Q: The target is adenylyl-sulfate kinase from Betaproteobacteria, or possibly one domain of it, and the starting design is a 73-residue minibinder.

Target: MKKHPSTFWLTGLSAAGKTTLAHALADSLAAAGLACQILDGDVVRQELCRDLGFSREDRCENVRRVAQQCRKINEAGTWAIVALISPYRADRARARQIVGESKFFEVHLATPLSVCEARDPKGLYRKARTGDIANMTGIDDPYEVPLNPELRLDTGTQPLAECVAAAIGLLRLGDIA

Starting design: SEEEKFQKELKKLLKKLEKAAPKDKKEFKKLRKRLQKEFKKALDNDYSSEAFSLIGKALFLYPVKRKKYKANQ

A model of the two together, with the target as the first chain:
Amino acid sequence: MKKHPSTFWLTGLSAAGKTTLAHALADSLAAAGLACQILDGDVVRQELCRDLGFSREDRCENVRRVAQQCRKINEAGTWAIVALISPYRADRARARQIVGESKFFEVHLATPLSVCEARDPKGLYRKARTGDIANMTGIDDPYEVPLNPELRLDTGTQPLAECVAAAIGLLRLGDIA
Amino acid sequence: SEEEKFQKELKKLLKKLEKAAPKDKKEFKKLRKRLQKEFKKALDNDYSSEAFSLIGKALFLYPVKRKKYKANQ
Repeated sequence: MKKHPSTFWLTGLSAAGKTTLAHALADSLAAAGLACQILDGDVVRQELCRDLGFSREDRCENVRRVAQQCRKINEAGTWAIVALISPYRADRARARQIVGESKFFEVHLATPLSVCEARDPKGLYRKARTGDIANMTGIDDPYEVPLNPELRLDTGTQPLAECVAAAIGLLRLGDIA
Repeated sequence: SEEEKFQKELKKLLKKLEKAAPKDKKEFKKLRKRLQKEFKKALDNDYSSEAFSLIGKALFLYPVKRKKYKANQ
């Protein structure tokens, strides 16, 4: 294998399709013989980041810890796939520096809020709109869209097969080991 | 070019996979293994994003085991 293991960093709103794409992408990479590991925001908050809440500072620390883990995974010879809202540009920029500029593929799932709300698989948007929960990204907390992602997708208009294909196309950008 | 020839041959392989998938398990498995070899060739030769995208789509559409994906995250 000539490419250096790198990180696909999937960012976007809740219900934008990050976890679905992460698993489909991981399956395709594994089928191609590339070892990979998923870092999913829900799982991360139960383990690596269980002491963190949803303040701006806690979201920043969450992203930092995930990025450090991705660097370790990459250095150990494994590809990393992150599925994390990661709403702030500054935090994603720091993640890119931690992982390494040439080993960080920012994938923005730009699925519109209206589509994400219509999906609402966990009922979180409904709860945020009724006030049952606070700090919901895209409702009462901001999402700062990436300005220069390596890839921008809309899972509301693009079938999963096309999203996976586009993400695999990013392998062209990776460093040679 | 070498990559243009690669992409043409890959598209022919995908048509064979599509025809074999519902009817001929042995031919499908043989063609699927060839698809994996073509992916390695693309990596070894540093082919374009288009070549990688074509292979990625094929690997997703023609998996060893079918998975159901939820659109909830």

How does the binder sit?

A: Every structure and binding outcome here is a computed prediction, with no measurement behind it. The binder's third helix lies along a largely nonpolar patch of target helices. Its Phe52 rests on target Ile168, Gly169, Leu171 and Arg172, and its Phe60 on Ala24, Leu160, Ala161 and Val164. From the second helix, Phe39 meets target Ala32, Leu34 and Leu171. Binder Asp46 and Lys67 form salt bridges with target Lys3 and Asp27, respectively, and the binder's tail reaches the target around Thr19.

Q: Would L43F, in the second helix, be worth keeping?

A: No, predicted binding declines. Leu43 only grazes target Met1, Lys3 and Leu171, and with phenylalanine the complex has no reliable placement. The contacts do not reveal why, and the starting design remains the working design.

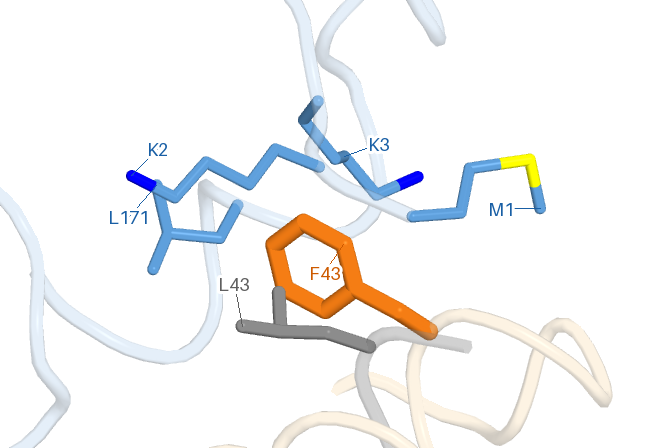
L43F beside target Met1, Lys3 and Leu171, with the old side chain gray, the new one orange and the target's residues blue. Here and below, any dashes link polar atoms that lie close in one sampled model; some don't hold up in repeat predictions, and the text doesn't count them.

Q: Does the F52S mutant bind more tightly than the working design?

A: No, it is predicted to bind far less tightly. Phe52 covers the target surface from Ile168 to Arg172, whereas the serine mutant cannot be placed with confidence. A small polar side chain probably leaves that nonpolar surface uncovered.

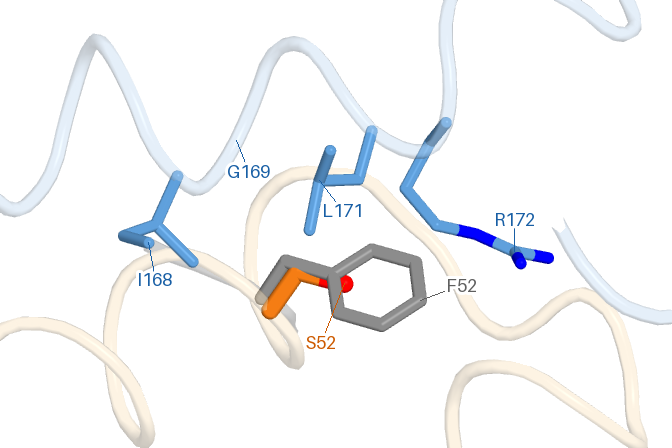
F52S with target Ile168, Gly169, Leu171 and Arg172.

Q: Is L43E affinity-enhancing, affinity-reducing or neutral?

A: Affinity-enhancing, by prediction. Where leucine made only glancing contact, Glu43 lies against target Met1 and hydrogen-bonds to the backbone of Lys3. Binder Asp46 and Tyr47 also gain a salt bridge and a backbone hydrogen bond, respectively, with target Arg172. An acidic group plausibly suits the target's lysine-rich N-terminus. L43E joins the working design.

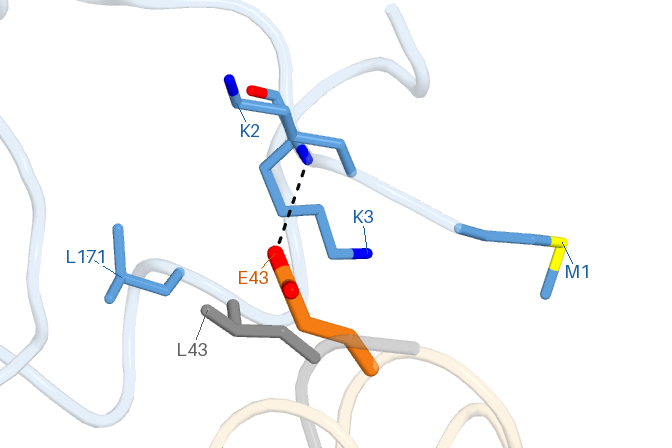
L43E with target Met1, Lys2, Lys3 and Leu171.

Q: Is the binder improved by R32Q, in the second helix?

A: It appears not; predicted binding worsens sharply. Arg32 just brushes target Ala31, and glutamine makes no lasting contact. Other contacts shift, with binder Gln36 leaving target Ala32 and Lys67 losing its salt bridge, while Lys57 gains one to target Glu162. Arginine may support the binder's positioning indirectly, since its own contact hardly explains the drop.

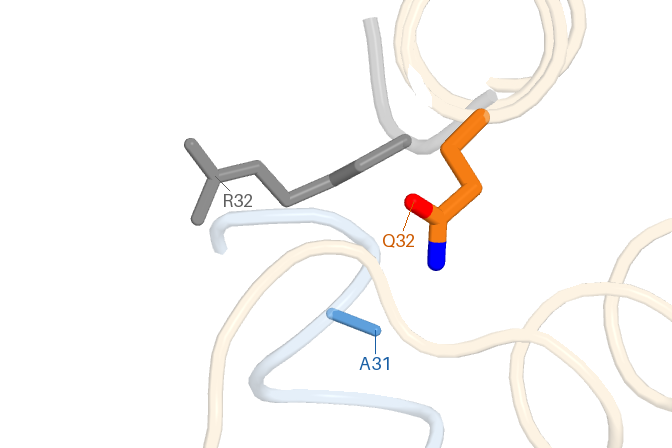
R32Q near target Ala31.

Q: Do L59Q, K67Y and K70T, all in the third helix, together represent an improvement?

A: No, a large predicted regression. In the working design, Leu59 sits on target Ser28, Ala31 and Ala32, Lys67 pairs with Asp27, and the backbone of Lys70 hydrogen-bonds to Thr20. The mutant has no dependable binding position. Losing a nonpolar contact or a charge pair could matter, but no single mutation can be blamed.

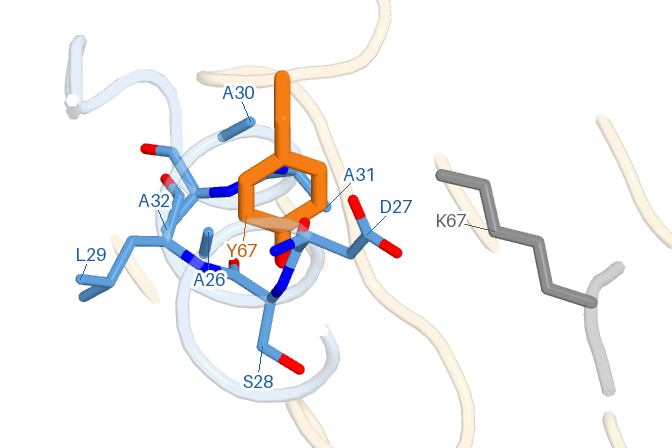
K67Y, laid onto the earlier design's pose, with target residues Ala26 through Ala32.

Q: Do S53V and K67R, with Q73A at the binder's tip, compromise recognition?

A: No, predicted recognition is about the same. Val53 still touches target Ala165 but lacks serine's hydrogen bond, and Arg67 preserves the positive charge and the bridge to Asp27. Ala73 loses Gln73's backbone hydrogen bonds to target Lys18, Thr19 and Thr20, suggesting that these contribute little, unless the changes offset one another. The working design stands.

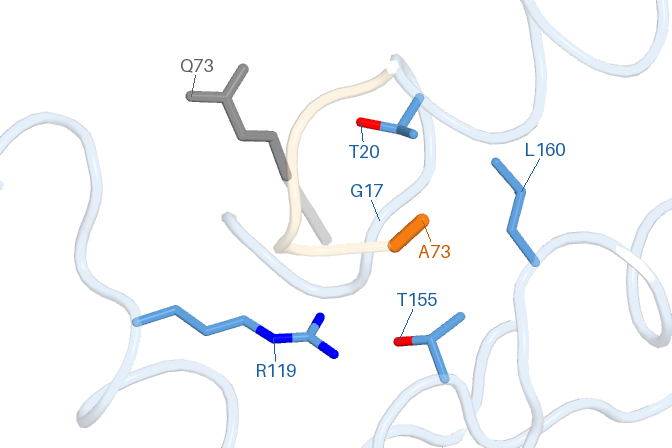
Q73A near target Gly17, Thr20 and Arg119, with the old binder laid onto the new pose.

Q: Would S53I, K57Y and K67N be worth adopting together?

A: Yes, predicted binding improves greatly. Ile53 trades serine's hydrogen bond for purely nonpolar contact with target Ala165. Lys57 hardly reached that alanine, whereas Tyr57 spreads across Ala161, Glu162 and Ala165. Asn67 gives up the Asp27 salt bridge and has no stable partner. Better coverage of an alanine-rich helix is a possible reason, though the credit belongs to the set. All three are carried forward.

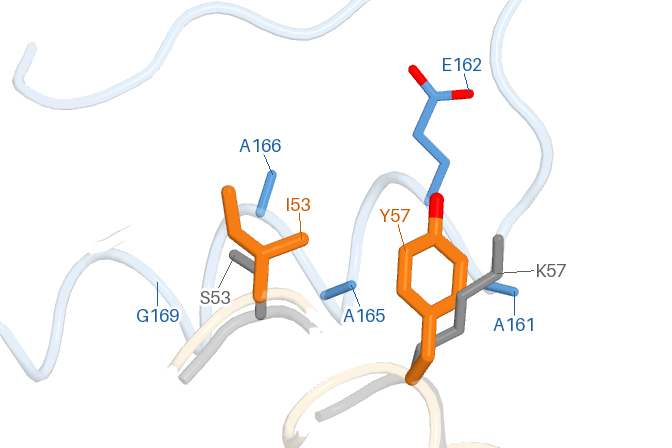
S53I and K57Y with target Ala161, Glu162, Ala165, Ala166 and Gly169.

Q: Does the G56V mutant, also changed in the third helix, bind more tightly?

A: No, far less tightly in the prediction. Gly56 lightly touches target Ala165 and Ile168, and valine leaves the binding position uncertain. The helices probably approach too closely here to admit a branched side chain.

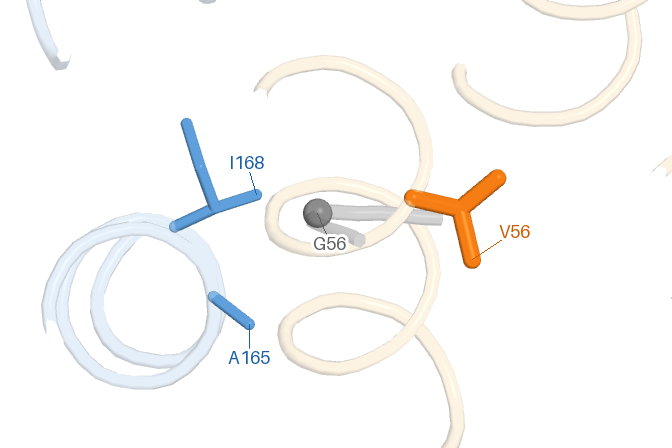
G56V, laid onto the earlier design's pose, with target Ala165 and Ile168.

Q: How would you classify P63V, farther along that helix?

A: As affinity-enhancing in the model. Valine lies against target Asp27, just as proline did. Binder Tyr62 gains contact with target Ala31, while Leu59 loses a backbone hydrogen bond to Ser28. Proline lacks the amide hydrogen a helix needs, so replacing it with a similarly compact residue may let the helix settle better. P63V enters the working design.

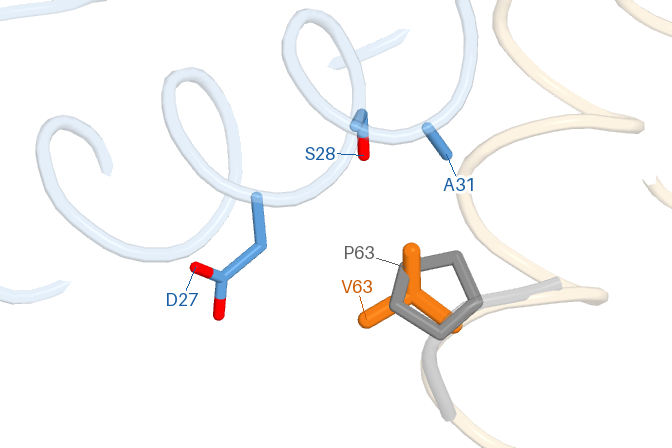
P63V with target Asp27, Ser28 and Ala31.

Q: Is the binder improved by V63I?

A: It appears not; modelled binding is much worse. Valine's contact with target Asp27 gives way to a complex with no trustworthy arrangement. Isoleucine is only one carbon larger, which suggests that space here is tight.

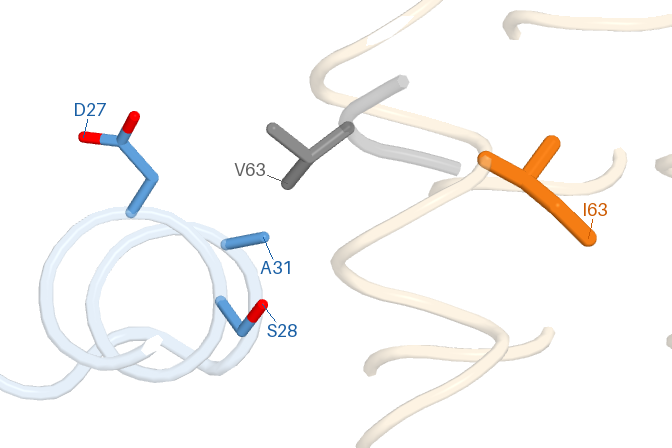
V63I, laid onto the earlier design's pose, with target Asp27, Ser28 and Ala31.

Q: Do K15R, I53E and Y57G together represent an improvement?

A: No, predicted binding is neither better nor worse. Position 15, in the first helix, has no persistent target contact with either residue. Glu53 keeps isoleucine's contact with target Ala165 and adds Ala166, while Gly57 surrenders nearly all of tyrosine's coverage. Binder Asp44 gains a hydrogen bond to the backbone of target Met1. There may be compensation, but large nonpolar side chains at 53 and 57 do not seem essential. The working design is unchanged.

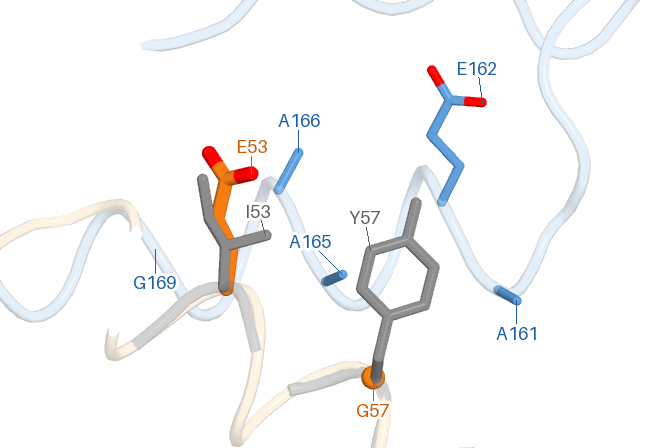
I53E and Y57G with target Ala161, Glu162, Ala165 and Ala166.

Q: Does F52L compromise recognition?

A: No, predicted recognition is essentially unaffected. Leucine keeps phenylalanine's contacts with target Leu171 and Arg172, losing Gly169, while binder Glu43 and Asp46 pick up contact with target Met1. Given the serine result, this position seems to need nonpolar bulk, though not necessarily a ring. Phe52 stays.

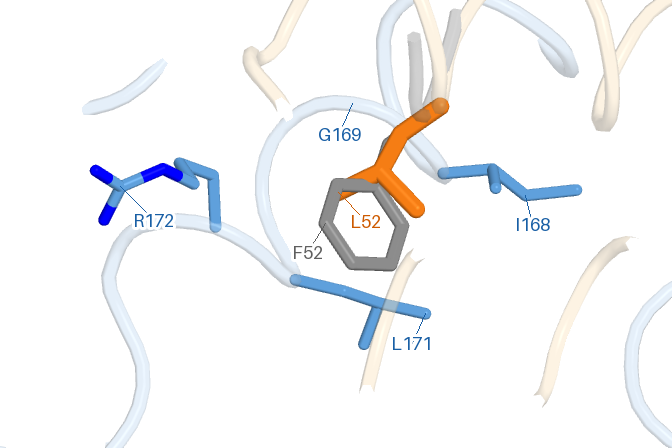
F52L with target Ile168, Gly169, Leu171 and Arg172.

Q: Would the combination of F39L, F52M and V63K be worth keeping?

A: No, predicted binding declines steeply. Phe39 and Phe52 flank target Leu171, and Val63 rests on Asp27, but the mutant finds no convincing position. Replacing both rings could weaken the nonpolar cluster, and lysine may be too long at 63 despite the nearby negative charge. Their effects cannot be separated.

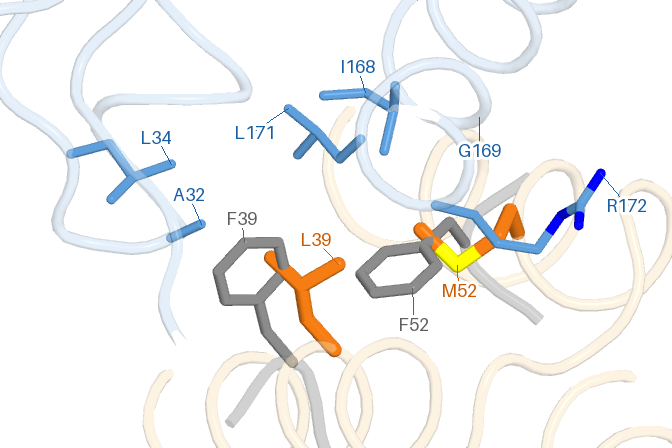
F39L and F52M with target Ala32, Leu34, Gly169, Leu171 and Arg172.

Q: Does the E43W mutant bind more tightly than the working design?

A: No, it is expected to bind about as tightly. Tryptophan loses glutamate's hydrogen bond to the backbone of target Lys3 but lies against Lys3, Trp79 and Leu171. Broader packing may make up for the lost bond, and size alone seems unlikely to explain the earlier phenylalanine result. Glu43 is retained.

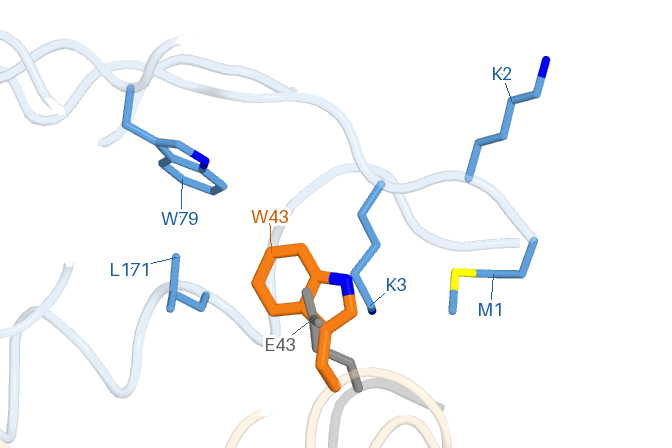
E43W with target Lys3, Trp79 and Leu171.

Q: How would you classify D46E, in the loop between the second and third helices?

A: Neutral, as predicted. Asp46 bridges target Lys3 and Arg172, whereas the longer glutamate loses both pairings and touches target Ile176. Salt bridges at an interface's edge compete with water, which may be why their loss costs so little. Asp46 remains.

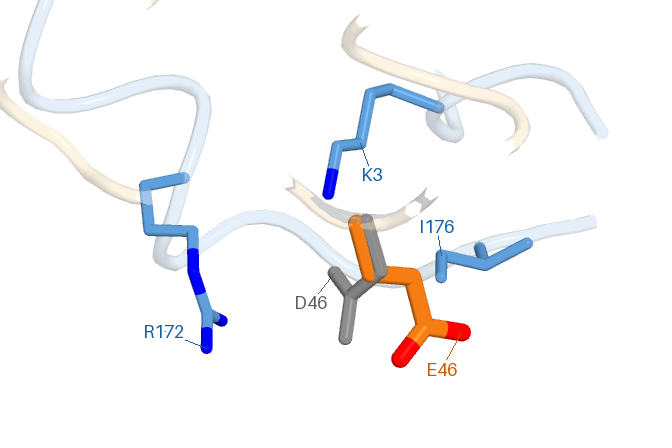
D46E with target Lys3, Arg172 and Ile176.

Q: Is the binder improved by D44I, near the end of the second helix?

A: It appears not; predicted binding falls a long way. Asp44 only skims target Met1, yet the isoleucine mutant cannot be positioned reliably. That faint contact does not explain the result. Aspartate might support the local turn or complement the target's positive N-terminus.

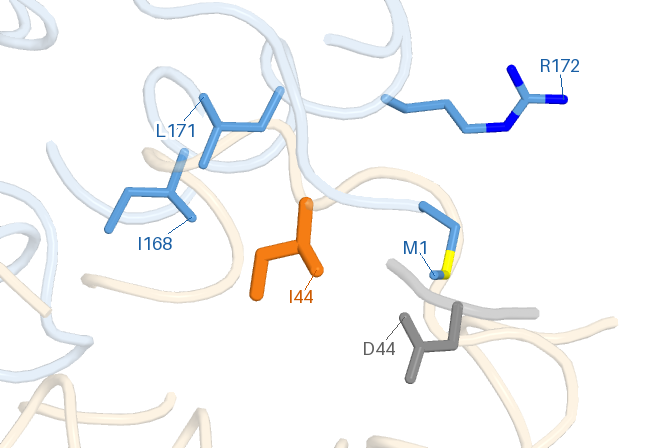
D44I, laid onto the earlier design's pose, with target Met1, Ile168, Leu171 and Arg172.

Q: Does Y57F represent an improvement?

A: No, computed binding is neither better nor worse. Both rings cover target Ala161, Glu162 and Ala165, so tyrosine's hydroxyl appears to add little. The working design keeps Tyr57.

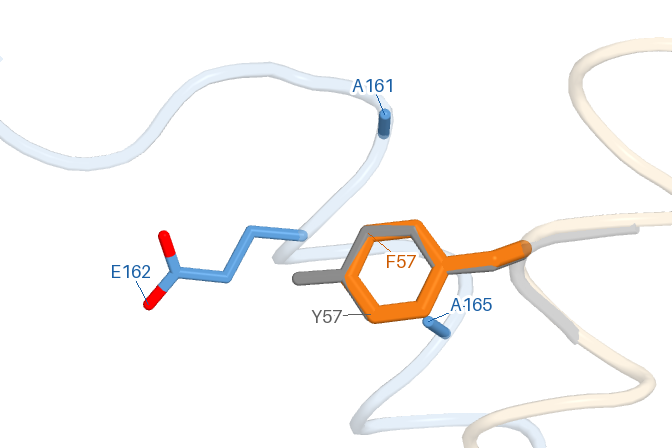
Y57F with target Ala161, Glu162 and Ala165.

Q: Which design is best overall?

A: The one carrying L43E, S53I, K57Y, P63V and K67N. It is predicted to bind far better than the start, with a confidently modelled interface.

Final design: SEEEKFQKELKKLLKKLEKAAPKDKKEFKKLRKRLQKEFKKAEDNDYSSEAFILIGYALFLYVVKRNKYKANQ

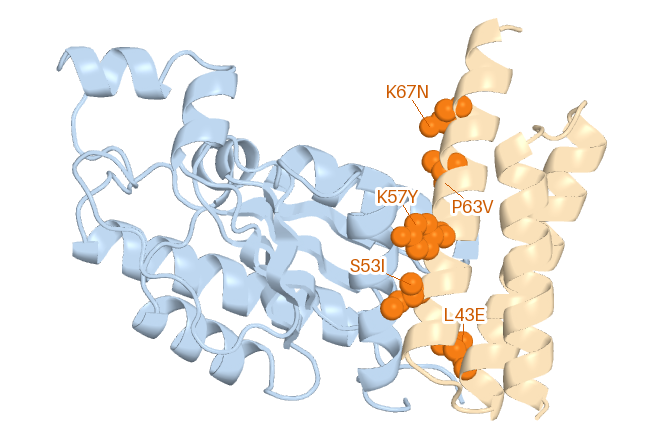
The whole final complex, with the target pale blue, the binder pale orange and the side chains that differ from the start as orange spheres.

Q: What does this target want from a binder?

A: The predictions favor nonpolar coverage of its helices. Binder Phe39 and a sizeable nonpolar residue at 52, phenylalanine or leucine, surround target Leu171. Leu59 covers target Ala31 and Ala32, and Phe60 covers Ala24, Leu160 and Val164, although positions 39, 59 and 60 are never varied alone. Close approaches favor compact residues, with glycine at 56 and valine at 63.

Near the target's N-terminus, the predictions favor glutamate or tryptophan at binder position 43. Ile53 and Tyr57 serve well against target Ala165, but both positions tolerate alternatives, and the salt bridges from binder positions 46 and 67 look dispensable. They disfavor serine at 52, phenylalanine at 43, valine at 56 and isoleucine at 63. They also favor keeping binder Arg32 and Asp44, since replacing a residue that scarcely meets the target can still carry a large predicted cost.